# Designing a minibinder against a DUF2384 protein

A tryptophan, with its broad double ring, marks the binding site on this target, a DUF2384 domain-containing protein from Cytophagales. It belongs to a helix that leads into a threonine- and proline-containing loop, with other helices close by.

Target sequence: MYKNSKLYPDQDAELSTVQEAAAVYNSPFDRIRISRKGLSPVFVQDLMQSYRLNKQEVARLADVSAKTLERHFDSGRPFQGLQSDRLLELADLYLEGLGIFGSQDKFLTWLETPTIALGHVAPKDWLDTHEGIVMISDEIKRIQHGIFA

Starting minibinder, 70 residues: MTEEERKDAELVYEVFQEIIKATGGKELTPEEVQKYVKEFEERIKGFPEERRDKMLYRLQILLILGKPDN

In silico complex, binder last:
């Protein structure tokens, strides 16, 4: 069940969309609370739509098997712990990329386009680790500052 | 900025402007971006590798972002 309300101690305060993650972006207490409560399969479905990923792709990014992912979708059981931390990081990156590139299409185009600056692979190929997500976030920030230099 | 870097940047902006004019400023698909970047790569094959890589990446970013708002 989804309710869009304050993300303070409230059993009904869940993230259903990537956009809702913006409310907790700079709040470590709220992010810890969400990590412990878990991220619903509904949130993960919205994340998949944001990045245009299939189940195998999001499973790889979250470091779970596709079979495990499907069990969560079938049962409604939330993703918790390290999996929820990774999924929330990907949501943060999407929001940052959307803000800097201006649209989903532009951000995803950049993510999918191989470039020498990032090791001759597409930026999306670095997103399966925390360090990779940080590196891509830093590159997005450099693009923002360097587009007119 | 060195004179060489300025000339390279000017070439990239010239090519970017040609492509924007030819496409009417429409948003490009990844395939279209790669096509134009590859065409530019052919034009600059005589340049040293480091300069080519910088120019290609800059063109790619400009094509993805499109015309600036301000």
């Amino acid at each position: 069940m989804y309710k869009n309300s304050k993300l303070y101690p409230d059993q009904d305060a869940e993230l259903s969309t990537v956009q809702e993650a913006a409310a907790v972006y700079n709040s470590p207490f709220d992010r810890i609370r969400i990590s412990r409560k878990g991220l619903s399969p509904v949130f993960v479905q919205d994340l998949m739509q944001s990045y245009r990923l299939n189940k195998q792709e999001v499973a790889r990014l979250a470091d779970v098997s596709a079979k495990t992912l499907e069990r969560h979708f079938d049962s409604g059981r939330p993703f918790q712990g390290l999996q929820s931390d990774r999924l929330l990081e990907l949501a943060d990156l999407y929001l940052e990329g959307l803000g800097i590139f201006g649209s989903q299409d532009k951000f995803l185009t950049w993510l999918e386009t191989p470039t020498i600056a990032l090791g001759h692979v597409a930026p999306k190929d670095w997103l399966d680790t925390h360090e990779g997500i940080v590196m891509i976030s830093d590159e997005i920030k450099r693009i923002q500052h360097g587009i007119f230099a | 900025m060195t004179e060489e870097e300025r000339k390279d940047a000017e070439l990239v902006y010239e090519v970017f402007q040609e492509i924007i004019k030819a496409t009417g400023g429409k948003e490009l698909t990844p395939e279209e971006v790669q096509k134009y970047v590859k065409e530019f790569e052919e034009r600059i094959k005589g340049f040293p590798e480091e300069r080519r890589d910088k120019m290609l990446y800059r063109l790619q970013i400009l094509l993805i972002l499109g015309k600036p708002d301000n």

The structures are computer predictions, and every verdict on binding is calculated from them, not measured.

That tryptophan is W110, and the binder's I64 rests against it. All target residues discussed here are numbered above 100, and every mutation is in the binder. Each mutant is built from and compared with the template, meaning the best design so far.

## Mutant 1: Q60H+L62V

In the binder's third helix, Q60 lies against the target's T113, while L62 makes no lasting contact with the target. What happens with an imidazole ring at the first position and a smaller, branched side chain at the second?

Prediction: The modelled interface deteriorates, and no reliable pose emerges. Histidine may fit poorly beside the target's loop, or valine may weaken the binder's helix. The two effects cannot be separated here.

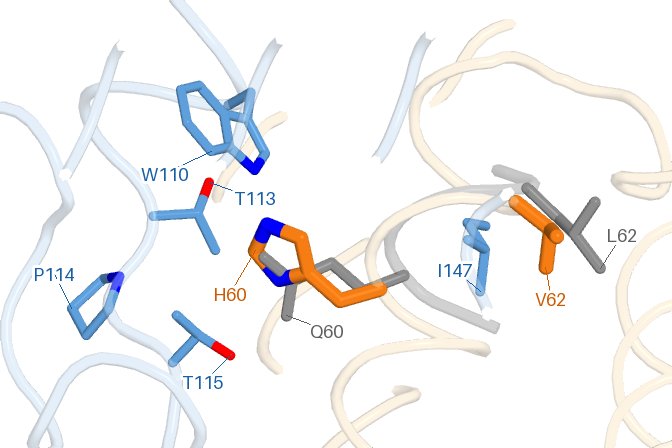
Q60H+L62V near target residues W110, T113, P114 and T115, with old side chains in gray, new ones in orange and the target in blue. Here and below, any dashes link polar atoms that lie close in one sampled model; the description keeps to bonds found in a majority of the models.

## Mutant 2: Y57A

Y57, also in the third helix, touches the target's T115 and A117 and hydrogen-bonds to E139. How does the binder fare with only a methyl group here?

Prediction: It is predicted to bind worse, and its placement becomes uncertain. Alanine has neither a ring nor a hydrogen-bonding group, so it probably cannot bridge the target's loop and E139.

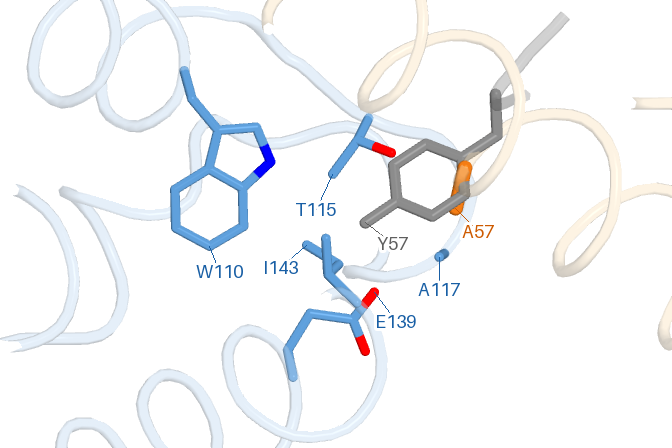
Y57A beside target residues T115, A117 and E139.

## Mutant 3: P30V+Y57H

P30, in the binder's second helix, rests on the target's T109, and Y57 spans T115, A117 and E139. What do valine and histidine make of these places?

Prediction: The modelled interface improves, and this mutant becomes the template. V30 keeps T109 and also reaches E112 and T113. H57 gives up T115 but retains A117 and the hydrogen bond to E139. Wider coverage by valine or a neater fit by histidine could be responsible, but neither is tested alone.

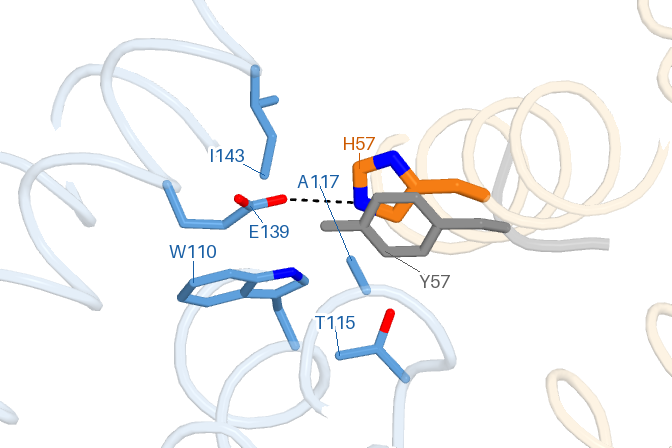
The Y57H mutation of this pair, with target residues T115, A117 and E139.

## Mutant 4: H57W

H57 touches the target's A117 and hydrogen-bonds to E139. Tryptophan also has a ring NH, on a much larger frame. How does the site respond?

Prediction: Binding is predicted to be reduced, and the binder shifts. W57 lies against W110, A117, L118, P123, I136 and E139, without the hydrogen bond. The binder's Q34 and E41 pick up contacts along the target's loop, while E27 leaves D105 and K106, and V30 leaves T109. In this pose, accommodating the ring seems to cost more than it returns.

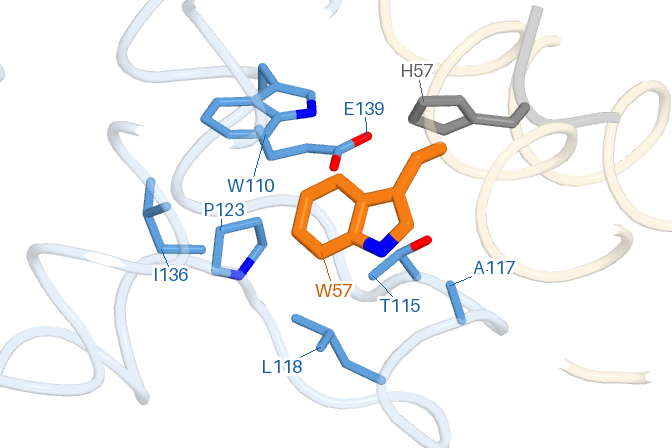
H57W among target residues W110, A117, L118, P123, I136 and E139.

## Mutant 5: V30P+L65I

V30 covers the target's T109, E112 and T113. L65, in the third helix, touches F101 and I147 and makes a backbone hydrogen bond with K106. What follows from restoring proline and swapping leucine for its isomer?

Prediction: The predicted loss is large, with no dependable pose. Proline may undo some of valine's packing, and isoleucine branches closer to the backbone, but this pair cannot show which matters.

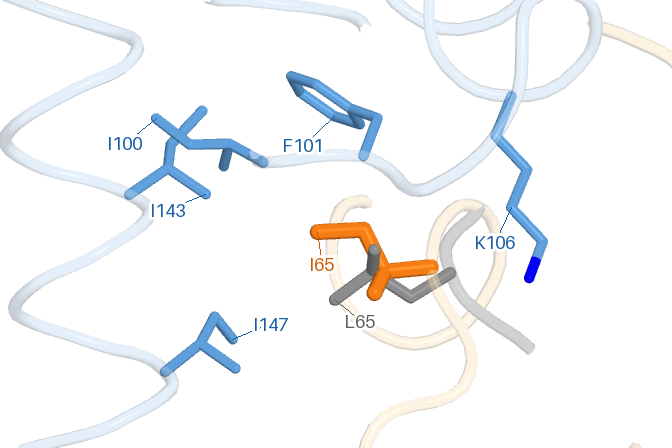
The L65I mutation of this pair, near target residues F101, K106 and I147.

## Mutant 6: Q60L

In the current template, Q60 nestles against the target's T113 and T115, hydrogen-bonding to T115 and the backbone of P114. What does a nonpolar side chain of similar size do?

Prediction: The modelled interface deteriorates sharply, and the binder has no trustworthy placement. Leucine cannot replace the amide's hydrogen bonds, so it probably leaves the loop's polar groups without partners.

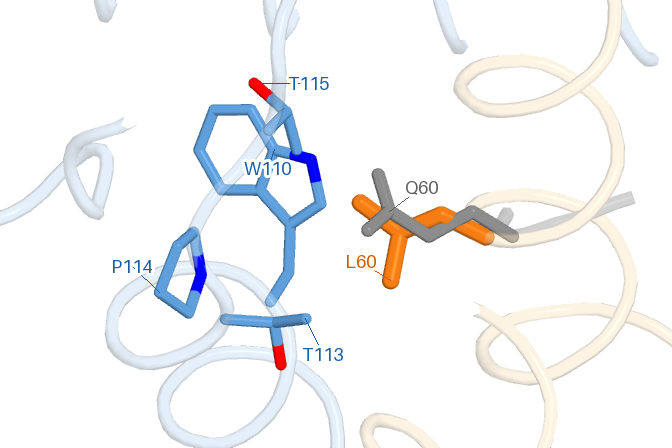
Q60L beside target residues T113, P114 and T115.

## Mutant 7: L65N

L65 meets the target's hydrophobic F101 and I147, alongside its backbone hydrogen bond with K106. How does a small polar amide compare?

Prediction: This mutant is predicted to bind worse. The backbone bond survives, but N65 touches neither F101 nor I147, and the binder's E27 stops leaning on K106. The likely cost is the missing hydrophobic packing.

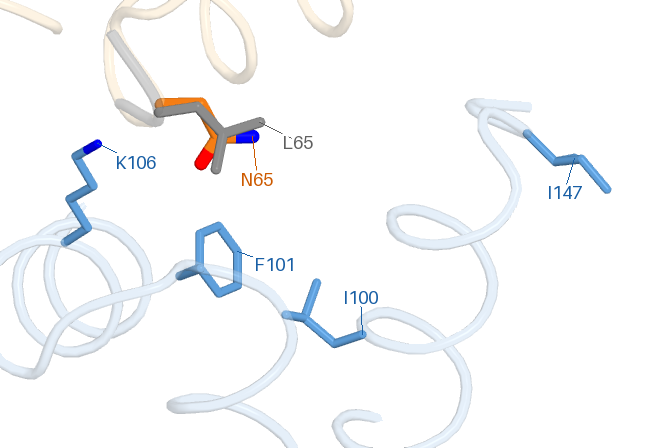
N65 from the L65N mutation, near target residues F101, K106 and I147.

## Mutant 8: E27L

E27, in a binder loop, lies against the target's positively charged K106 and close to its negatively charged D105. What is the effect of trading the carboxylate for a hydrocarbon?

Prediction: Predicted binding is improved, and E27L joins the template. L27 settles against both D105 and K106. Removing the repulsion from D105 probably helps, and leucine can still lie along the nonpolar stem of the lysine.

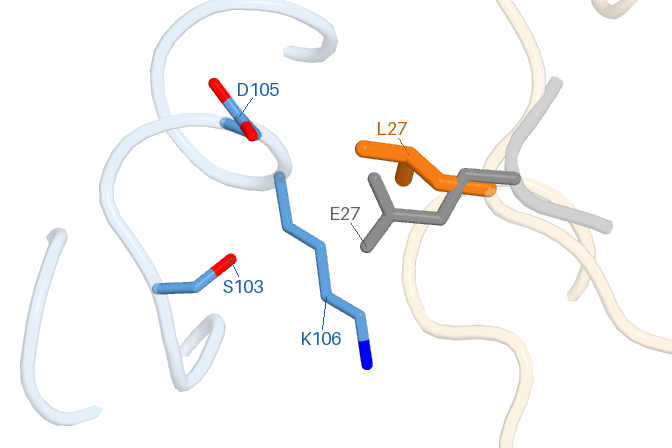
E27L next to target residues D105 and K106.

## Mutant 9: I64M

From the third helix, I64 contacts the target's F101, K106, T109 and W110. Methionine is also hydrophobic, but longer and unbranched. How does it serve here?

Prediction: The mutant is predicted to bind far worse, and no convincing pose is found. This hollow seems to need isoleucine's compact shape, which a flexible chain may fill poorly.

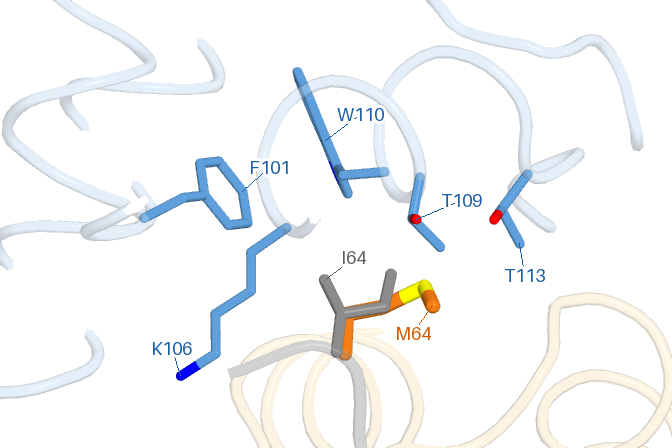
I64M among target residues F101, K106, T109 and W110.

## Mutant 10: L65I

L65 still touches the target's F101 and I147, with the backbone bond to K106. What does isoleucine do alone, on the template carrying L27?

Prediction: Predicted binding is essentially unchanged, and the template keeps leucine. I65 makes the same contacts, suggesting that either isomer suits this patch. That casts some suspicion on proline in mutant 5, although the template has changed since.

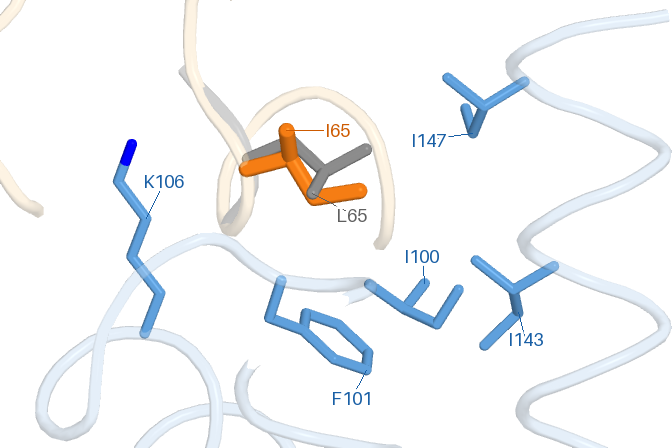
L65I beside target residues F101, K106 and I147.

## Mutant 11: H57W

H57 continues to touch the target's A117 and hydrogen-bond to E139. The template differs from the one used for mutant 4 only by E27L. How does tryptophan fare on this one?

Prediction: The result is a predicted gain, and W57 enters the template. This time it keeps the hydrogen bond to E139 and lies across R142, I143, G146 and I147. The binder's R58 and I61 gain contact with I147, while L65 moves from I147 to F148.

The indole appears to combine polar anchoring with broad packing. Perhaps L27 steadies the pose that allows this, though the contacts do not show how. The same mutation can give opposite outcomes on closely related templates.

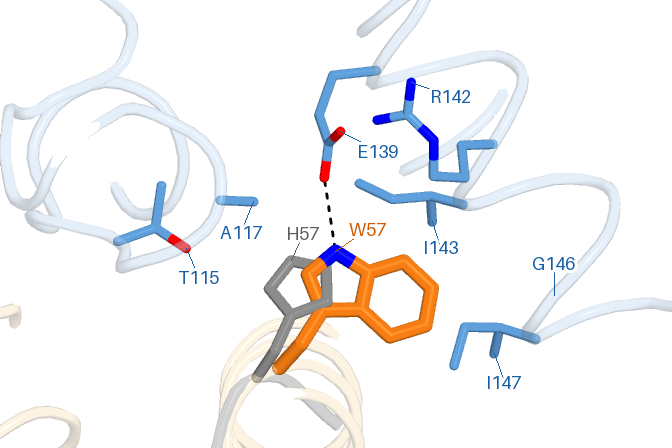
H57W with target residues E139, R142, I143, G146 and I147.

## Mutant 12: W57K

W57 hydrogen-bonds to the target's E139 and covers R142, I143, G146 and I147. What comes of offering that glutamate a positive charge?

Prediction: Predicted binding is greatly reduced. K57 forms a salt bridge with E139, but the ring's packing disappears. The binder's R58 loses I147 and a hydrogen bond to the G146 backbone, and L65 loses F148. Pairing charges apparently cannot make up for uncovering this surface.

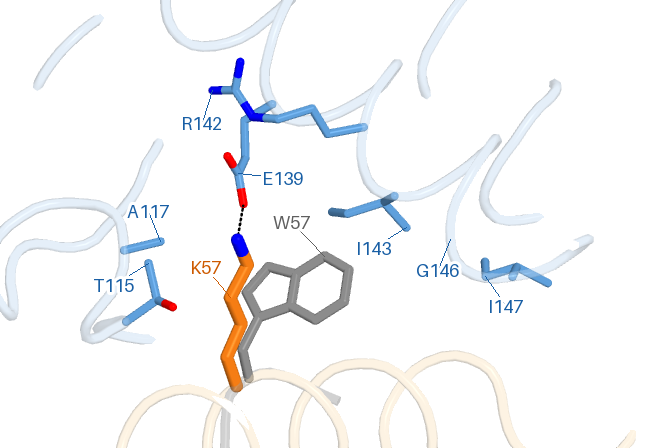
W57K near target residues E139, R142, I143 and I147.

## Mutant 13: V30P+L65I

V30 touches the target's T109, E112 and T113. L65 now meets F101 and F148, keeping its backbone bond with K106. What does this pair do with L27 and W57 present?

Prediction: The modelled interface is about as good as before, so the template stays. P30 and I65 reproduce their predecessors' contacts, and the binder's V33 adds one with T113. Given the large predicted loss in mutant 5, L27 and W57 may hold the pose well enough to make these positions more forgiving.

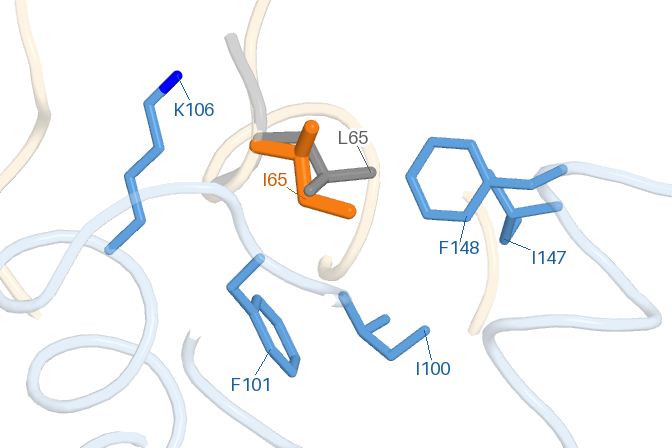
The L65I mutation of this pair, with target residues F101, K106 and F148.

## Mutant 14: W57Y

W57 lies on the target's helix from R142 to I147 and bonds to E139. Tyrosine, the starting residue, is also aromatic and can donate a hydrogen bond. How do they compare?

Prediction: Tyrosine brings a predicted loss. It keeps the bond to E139 and rests against that residue, but turns back to T115 and A117. The binder's L56 loses I116, and R58 and Q60 lose their hydrogen bonds to the backbones of G146 and P114. Tryptophan's advantage probably lies in the surface it covers and the neighbouring contacts it supports.

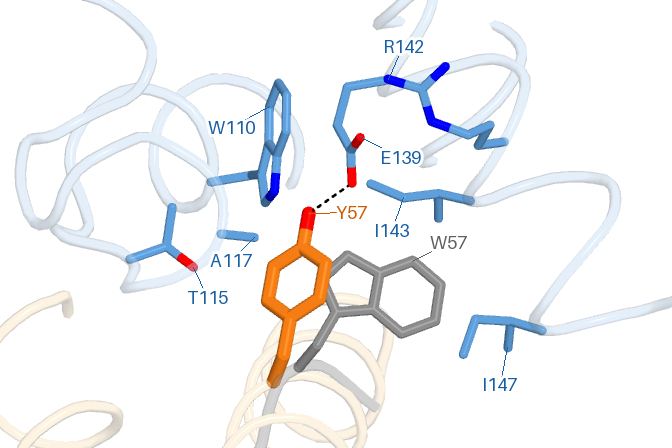
W57Y among target residues T115, A117, E139, R142 and I143.

## Mutant 15: K54D+L65I

K54, in the third helix, has no persistent target contact, while L65 touches F101 and F148 and bonds to K106 through the backbone. What does a charge reversal do alongside isoleucine?

Prediction: There is no appreciable change in predicted binding, and neither mutation is kept. D54 also stays clear of the target, and I65 preserves leucine's contacts, which probably explains the tolerance.

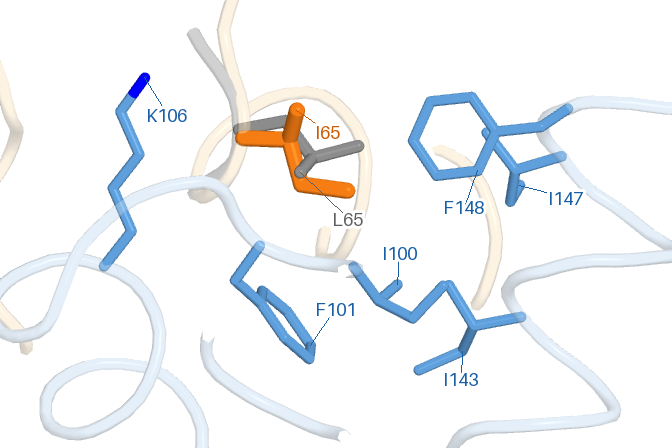
The L65I mutation of this pair, beside target residues F101, K106 and F148.

## Mutant 16: D53F

D53, in the third helix, only grazes the target's I116. What happens when a phenyl ring is placed near that hydrophobic residue?

Prediction: The predicted loss is large, and the pose becomes unreliable. The ring might crowd the loop, or aspartate might support the binder's own structure. Such a faint original contact does not explain the result.

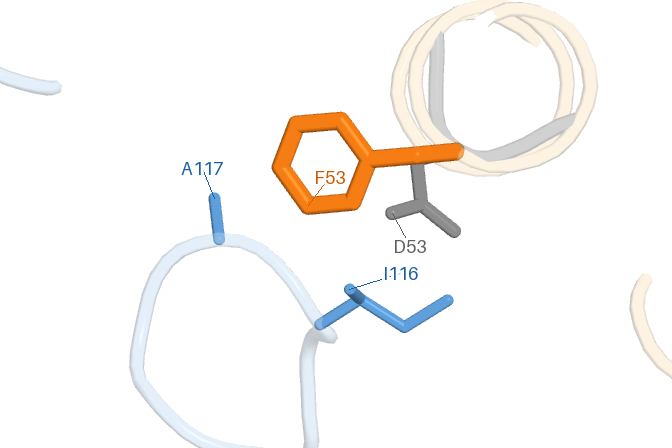
D53F laid onto the template's pose, near target residues I116 and A117.

## Mutant 17: Q60R+D69S

Q60 touches the target's T113 and hydrogen-bonds to T115 and the P114 backbone. D69, in the binder's tail, just brushes K106. How do a long, charged arginine and a small serine fare?

Prediction: The modelled interface deteriorates severely, leaving no credible pose. Arginine may be too long to reproduce glutamine's hydrogen bonds. That would fit the other predicted losses at position 60, but D69S could also contribute.

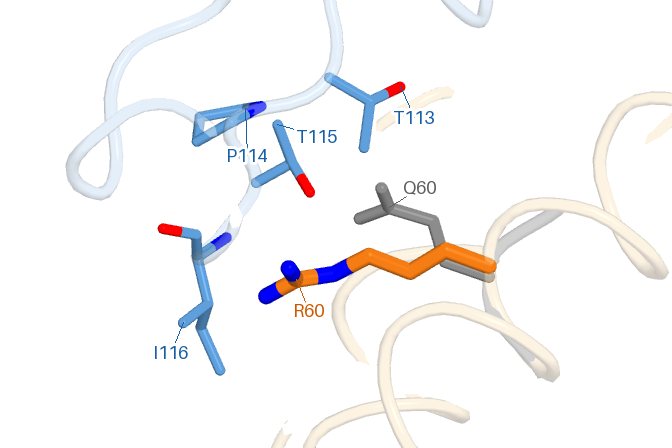
Q60R+D69S laid onto the template's pose, near target residues T113, P114 and T115.

## The resulting design

The best design is mutant 11, which carries E27L+P30V+Y57W relative to the start. It is predicted to bind far better than the starting design, and its interface is modelled with confidence.

Final sequence: MTEEERKDAELVYEVFQEIIKATGGKLLTVEEVQKYVKEFEERIKGFPEERRDKMLWRLQILLILGKPDN

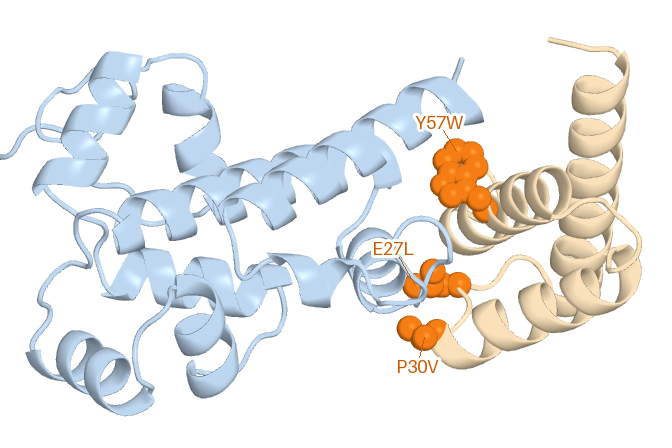
The final complex, with the target in pale blue, the binder in pale orange and the side chains from E27L+P30V+Y57W as orange spheres.

## What this target wants

The predictions favor a binder whose third helix supplies both hydrophobic packing and well-placed hydrogen bonds. They favor isoleucine at 64 against the target's F101, K106, T109 and W110, and leucine or isoleucine at 65 against F101 and F148. Glutamine at 60 suits the loop from T113 to T115.

At 57 they favor tryptophan, bonding to E139 and covering the helix from R142 to I147, though this advantage appears only with L27 present. The binder's L56, R58 and I61 add supporting contacts. Outside that helix, leucine at 27 suits the target's D105 and K106, and either valine or proline at 30 serves in the final setting.

The predictions argue against a negative charge facing D105, phenylalanine at 53, methionine at 64 and asparagine at 65. They also discourage giving up the ring at 57, even for a salt bridge, or replacing the amide at 60 with a side chain that cannot repeat its hydrogen bonds.